Student: The target is a DUF2241 domain-containing protein, or one domain of it: MKGEKDLHTLLRTMKPKHNIGDYVFCVIHDFTGINMDDIVLFFKEQEGTTIIIKKELADHLKLDYSFVSGWITLTVHSSLEAIGLTAAFSAALSEAGISCNVVAAFYHDHIFVPKEDTPKAIEVLNRFSA

The starting design is a 75-residue minibinder: GGHSMSPKEMEKAAKKAIKKLDKLLKENRKKLSKEERKSIESTLKDAKELLEAGEYDILMAAYIAAIEALIEKLQ

How does it sit?

Tutor: All structures and binding outcomes here are computed predictions, with no assay behind them. The binder's helix 3 lies along a largely nonpolar target surface that includes Leu11, Gly84, Ala88 and Phe128. On helix 2, binder Ser39 hydrogen-bonds to target Asp6, while binder Asp46 engages target His8 and Arg12. Binder Ser4 hydrogen-bonds to target Glu95.

Student: Do the swaps D57P, I58F and A62G improve, impair or maintain binding?

Tutor: They likely improve it, by prediction, so this becomes the parent sequence, the best so far. Binder Pro57 gives up aspartate's salt bridge to target Arg127. Phe58 keeps isoleucine's contacts with target Glu95 and Val124, trading Ala92 for Ala96 and Lys120. Gly62 only grazes target Ala88 and Phe128, where alanine packed, and binder Tyr63 now reaches Phe128. Removing a methyl may let the helix settle closer, but no swap earns individual credit.

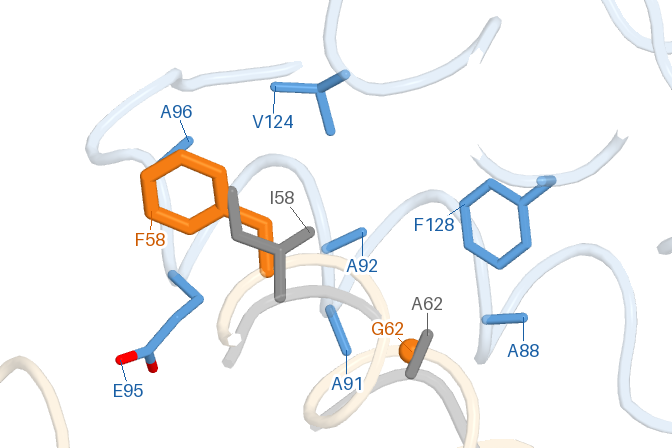
I58F and A62G near target Ala88, Glu95, Val124 and Phe128, with old side chains gray, new ones orange and target residues blue. These views use one predicted model apiece and draw its polar contacts as dashes; only those that persist from model to model count as bonds in the text.

Student: Is A66L a favourable change?

Tutor: No, it is predicted to be very unfavourable. Binder Ala66, on helix 3, rests against target Gly84; with leucine, no reliable pose emerges. The contacts don't reveal why.

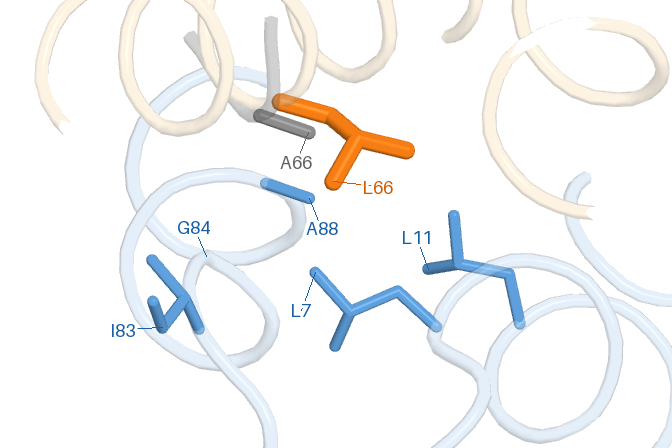
A66L near target Leu7, Leu11 and Gly84.

Student: With K30D, A66L and K73R together, is affinity gained or lost?

Tutor: Predicted affinity drops sharply. Binder Leu66 adds target Leu7 to the Gly84 contact, but Arg73 loses lysine's packing on target Ile83, and binder Tyr63 leaves target Phe128. Binder position 30, on helix 1, has no lasting contact either way.

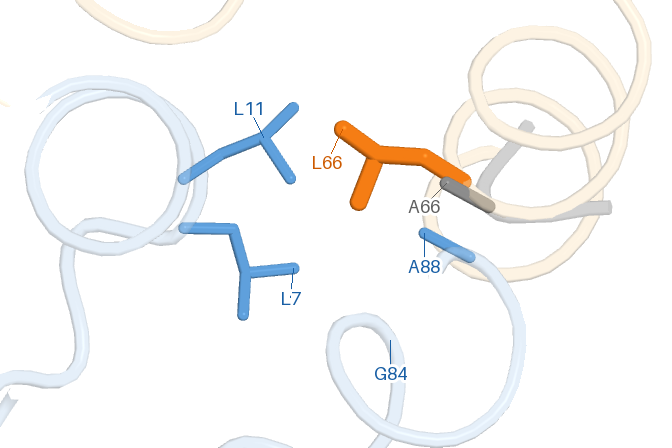
A66L near target Leu7 and Gly84.

Student: How would you estimate the effect of A61R, A66L and A69K?

Tutor: They likely impair modelled binding severely, leaving no dependable pose. In the parent, binder Ala61 lies against target Glu95, Ala66 meets target Gly84, and Ala69 brushes target Ile83, Gly84 and Ala87. Long, charged side chains may crowd this face, though A66L fares badly even alone.

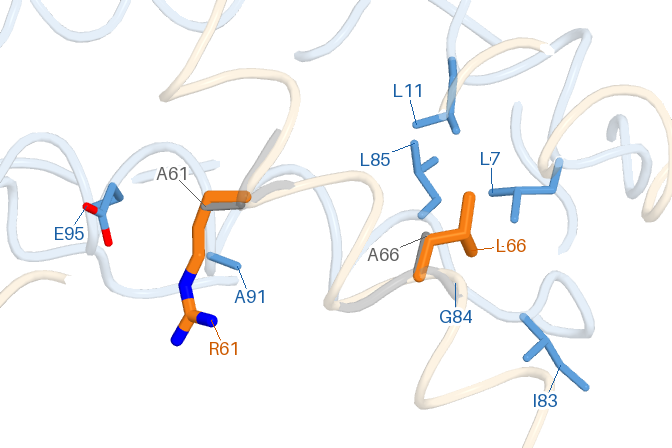
A66L and A61R overlaid on the parent's pose, near target Gly84 and Glu95.

Student: Are S39D, D46Q and G62V favourable?

Tutor: No, the prediction is strongly unfavourable, and placement is uncertain. Binder Asp39 would put a negative charge beside target Asp6, serine's hydrogen-bond partner. Gln46 removes the charge near target His8 and Arg12, and Val62 adds branching where glycine skims target Ala88 and Ala92. Any could be responsible.

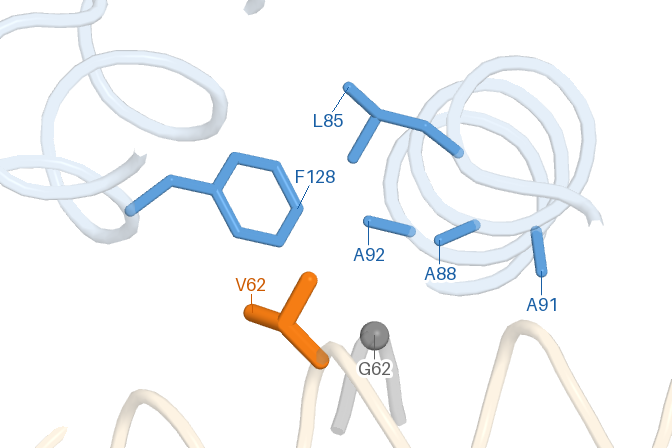
G62V near target Ala88, Ala92 and Phe128.

Student: Does the M60L, A66L and K73R variant gain or lose affinity?

Tutor: It gains predicted affinity and becomes the parent sequence. Binder Leu66 covers target Leu7 as well as Gly84, and Arg73 exchanges packing on target Ile83 for a hydrogen bond to the Glu81 backbone. Binder His3 and Tyr56 gain hydrogen bonds to target Ser94 and Arg127 respectively, while Phe58 moves from target Ala96 to Ala92.

Binder position 60 holds no steady contact before or after, yet this variant differs from step 3 only in having M60L instead of K30D. Leucine at 66 seems to depend on its context, in a way the contacts don't explain.

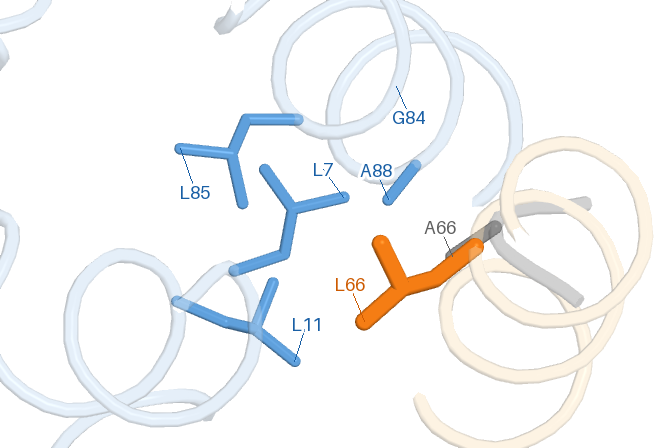
A66L near target Leu7, Leu11 and Gly84.

Student: What is the estimate for L59R, L60M and R73Q?

Tutor: Computed binding is badly impaired, with no convincing pose. Binder Leu59 packs against target Arg127 and Phe128, so arginine would bring like charges together. Gln73 may not reach the target Glu81 backbone, and Met60 undoes an earlier swap. Their effects can't be separated.

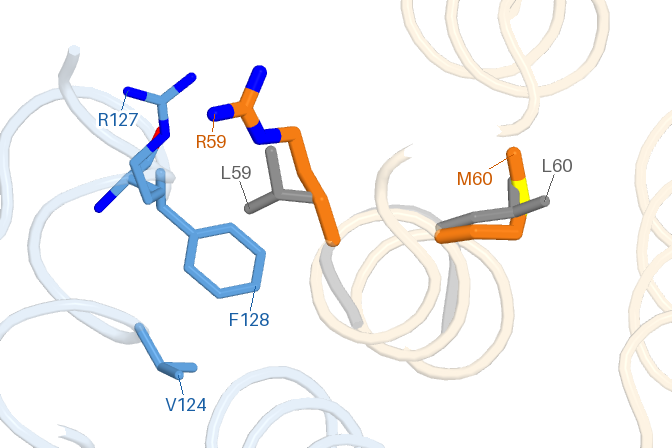
L59R and L60M overlaid on the parent's pose, near target Arg127 and Phe128.

Student: Would M10L, S39F and F58L be favourable?

Tutor: No, they are predicted to be highly unfavourable, and the binder finds no clear position. Binder Met10 leans on target Glu95, and leucine is shorter. Phe39 cannot make serine's hydrogen bond to target Asp6. Leu58 offers less surface than the ring spanning target Ala92, Glu95, Val124 and Arg127.

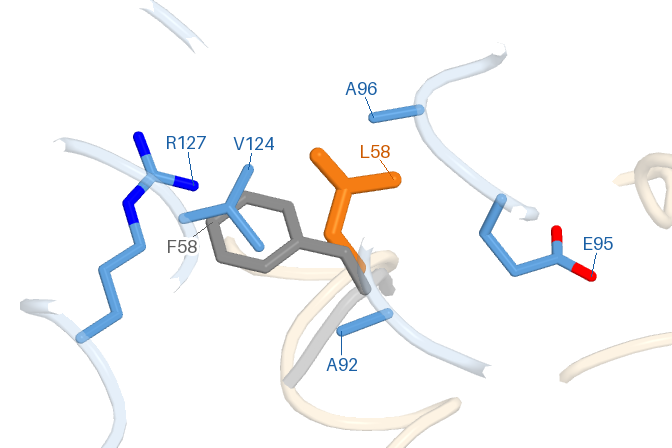
F58L near target Ala92, Glu95, Val124 and Arg127.

Student: What happens to affinity with G2N, A61P and Y63F?

Tutor: The expected loss is large, and no trustworthy pose remains. Binder Gly2 pairs backbone to backbone with target Gly97, and Tyr63 packs on target Leu11 and Phe128. Proline at binder 61, beside target Glu95, could distort helix 3, though it isn't tested alone.

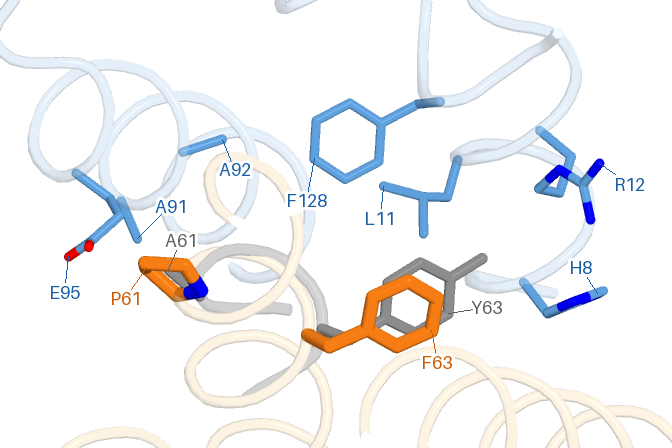
Y63F and A61P overlaid on the parent's pose, near target Leu11, Glu95 and Phe128.

Student: Do S4V, S39G and F58A improve or impair binding?

Tutor: They likely impair it greatly in the prediction, and the pose shifts. Binder Val4 and Gly39 lack the hydroxyls that bonded to target Glu95 and Asp6. Ala58 touches target Ala91 and Glu95 but loses the ring's contacts with Ala92, Val124 and Arg127. Binder Tyr56 also loses its hydrogen bond to target Arg127. Several anchors seem to go at once.

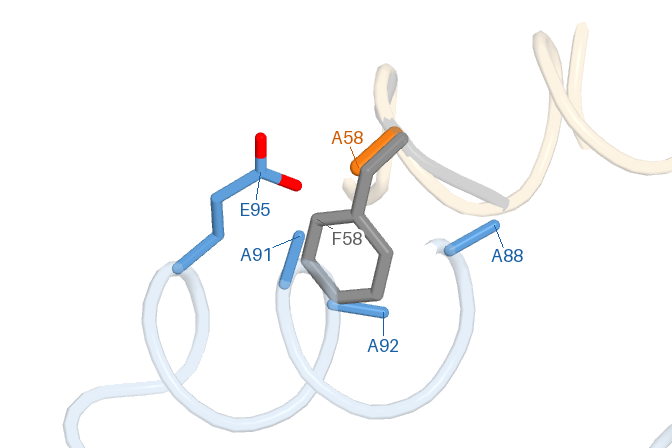
F58A near target Ala91 and Glu95, with the old binder laid onto the new pose.

Student: Is the combination S42E, Y56L and L59F favourable?

Tutor: No, it is computed to be much worse, without a credible pose. Binder Ser42 sits against target His8, where glutamate needs more room. Leu56 cannot make tyrosine's hydrogen bond to target Arg127, and Phe59 may crowd target Arg127 and Phe128, where leucine fits.

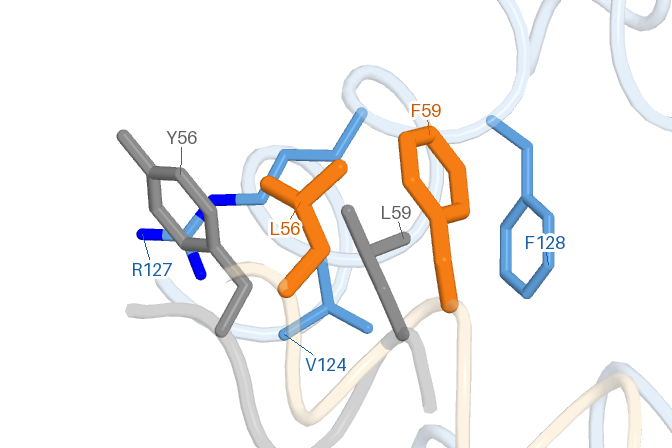
L59F and Y56L near target Arg127 and Phe128.

Student: Does A61S alone gain or lose affinity?

Tutor: It loses a great deal of predicted affinity, and placement becomes unreliable. Binder Ala61 packs against target Glu95. Serine is scarcely larger, but it is polar and favours helices less, which may matter next to binder Gly62.

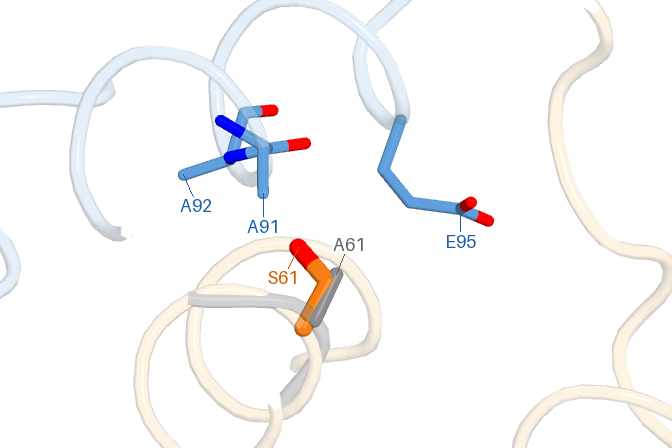
A61S overlaid on the parent's pose, near target Ala91, Ala92 and Glu95.

Student: How do you expect D46K, Y56N and F58H to affect binding?

Tutor: They likely impair modelled binding heavily; no firm pose appears. Binder Lys46 reverses the charge that pairs with target Arg12. Asn56 lacks tyrosine's reach toward target Arg127, and His58 puts a more polar ring by target Ala92 and Val124. Each is a plausible cause.

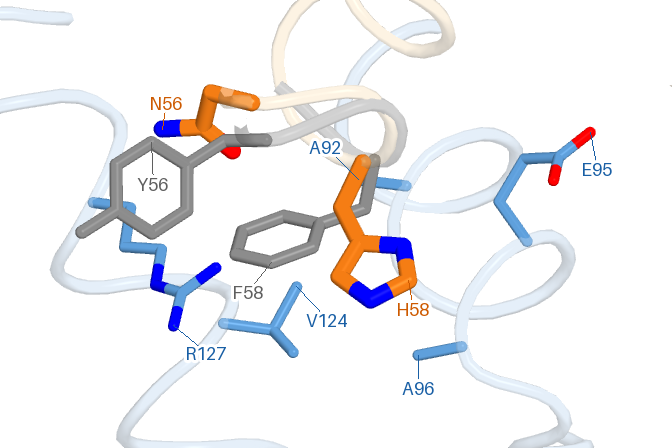
F58H and Y56N near target Ala92, Val124 and Arg127.

Student: Is A65M favourable?

Tutor: No, it is strongly unfavourable by prediction, with the pose left in doubt. Binder Ala65 rests on target Ala87, helix against helix, and methionine probably needs more space than that allows.

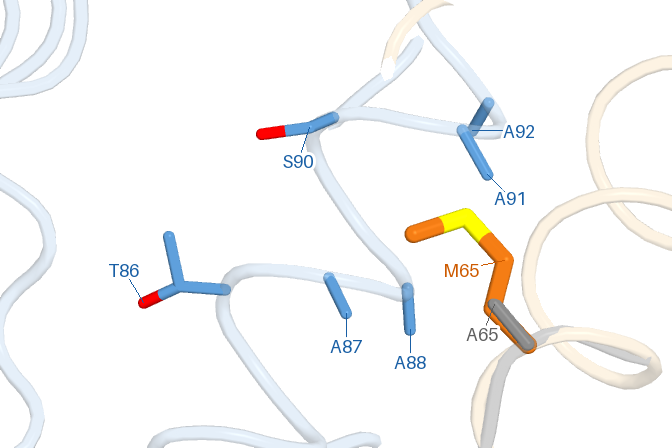
A65M overlaid on the parent's pose, near target Ala87, Ala88 and Ala91.

Student: Does L66F gain or lose affinity?

Tutor: It gains predicted affinity and is carried forward as the parent sequence. Binder Phe66 keeps leucine's contacts with target Leu7 and Gly84 and adds Leu11 and Leu85. Glycine has no side chain, so the ring plausibly fills a leucine-lined hollow more completely. This gain belongs to a single swap.

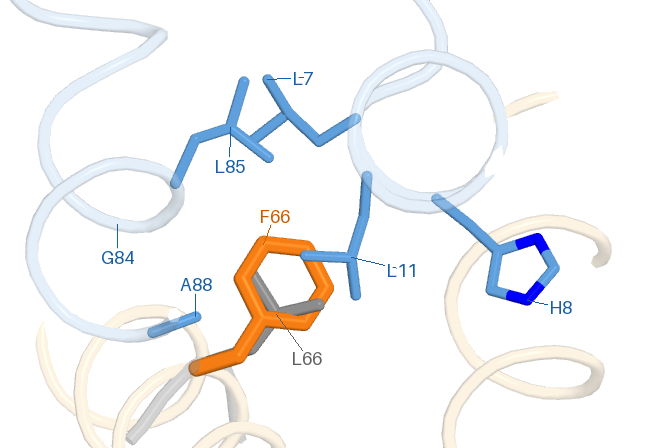
L66F near target Leu7, Leu11, Gly84 and Leu85.

Student: What would S39T, F58L and A69T do to binding?

Tutor: The prediction is severe impairment and no settled pose. Binder Ser39 hydrogen-bonds to target Asp6 and the His8 backbone, while Ala69 grazes target Gly84; threonine adds branching at both. Leu58 again removes the ring from target Ala92 and Val124, but never without other swaps.

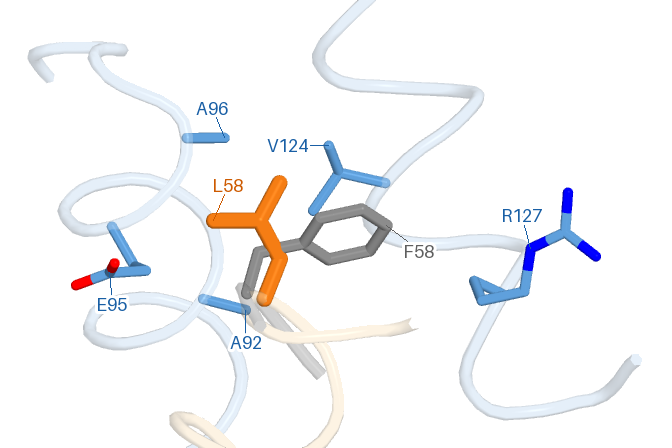
F58L overlaid on the parent's pose, near target Ala92, Val124 and Arg127.

Student: Is D46E a favourable swap?

Tutor: No, it is predicted to be very unfavourable, giving no reliable placement. Binder Asp46 hydrogen-bonds to target His8 and forms a salt bridge with Arg12. Glutamate keeps the charge but is longer, which suggests that geometry matters too.

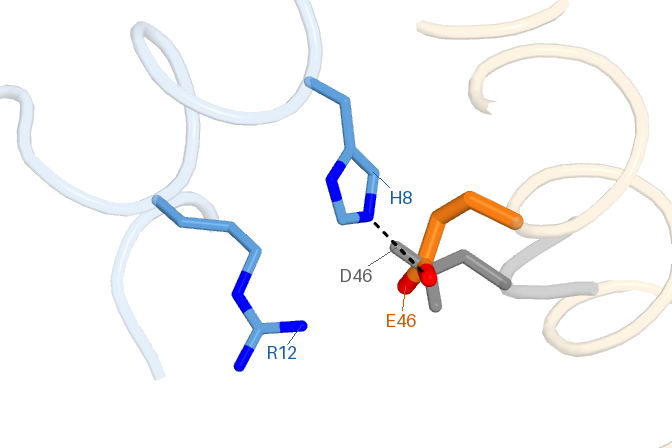
D46E near target His8 and Arg12.

Student: Does F66N gain or lose affinity?

Tutor: Computed affinity falls steeply, and the pose is uncertain. A small polar amide replaces the binder's ring among target Leu7, Leu11 and Leu85, probably leaving the hollow underfilled and the amide short of hydrogen-bond partners.

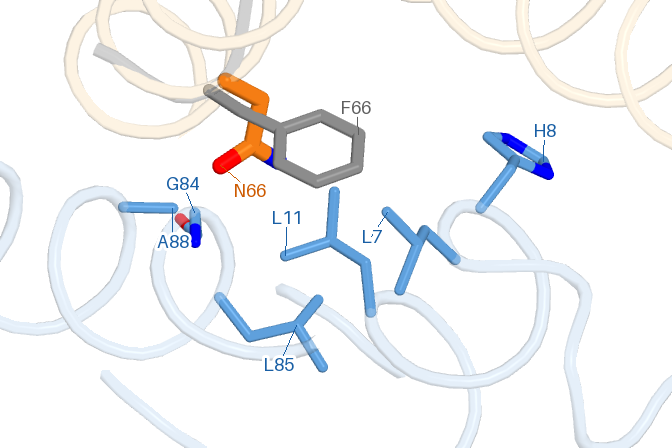
F66N overlaid on the parent's pose, near target Leu7, Leu11 and Leu85.

Student: Does Y56R improve, impair or maintain binding?

Tutor: It likely impairs predicted binding by a wide margin, with no dependable pose. Binder Tyr56, in the loop before helix 3, both packs against target Arg127 and hydrogen-bonds to it. Arginine removes that ring and hydroxyl and may repel the target's positive charge.

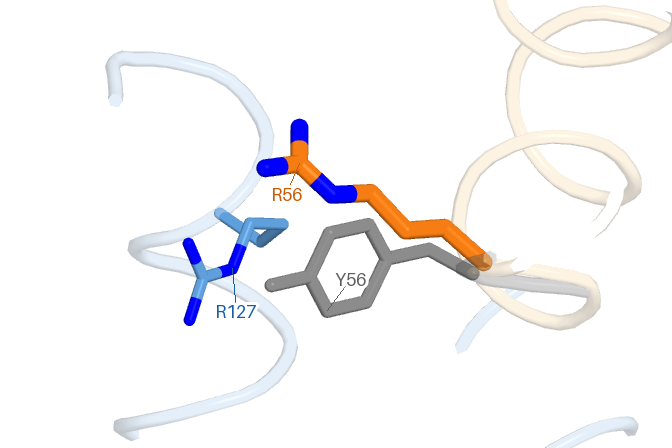
Y56R overlaid on the parent's pose, near target Arg127.

Student: Which design comes out best overall?

Tutor: The parent sequence from step 15: GGHSMSPKEMEKAAKKAIKKLDKLLKENRKKLSKEERKSIESTLKDAKELLEAGEYPFLLAGYIAFIEALIERLQ

It carries D57P, I58F, M60L, A62G, A66F and K73R relative to the start. It is predicted to bind far better, with a confidently modelled interface.

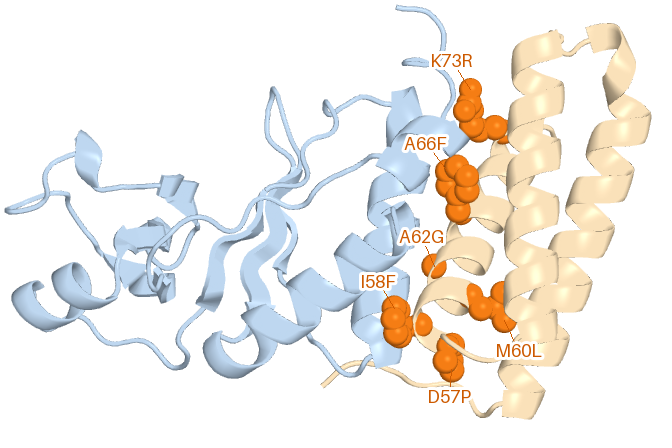
The final complex, with the target pale blue, the binder pale orange and side chains that differ from the start as orange spheres.

Student: So what does this target want from a binder?

Tutor: The predictions favour a nonpolar helix 3 face with large and small side chains in particular places. Binder Phe66 belongs among target Leu7, Leu11, Gly84 and Leu85, and binder 61 and 65 do best as alanines. Binder Phe58 by target Val124, Leu59 and Tyr63 by target Phe128, and tiny Gly62 complete the face, though the evidence for these comes from combined swaps.

Around that face, the predictions favour binder Tyr56 against target Arg127 and binder Asp46 against target His8 and Arg12. The best design also keeps binder Ser39 by target Asp6, and an N-terminal loop hydrogen-bonded to target Ser94, Glu95 and Gly97. They disfavour a small polar residue at binder 66, bulk at 65, arginine at 56, and even modest changes such as A61S and D46E.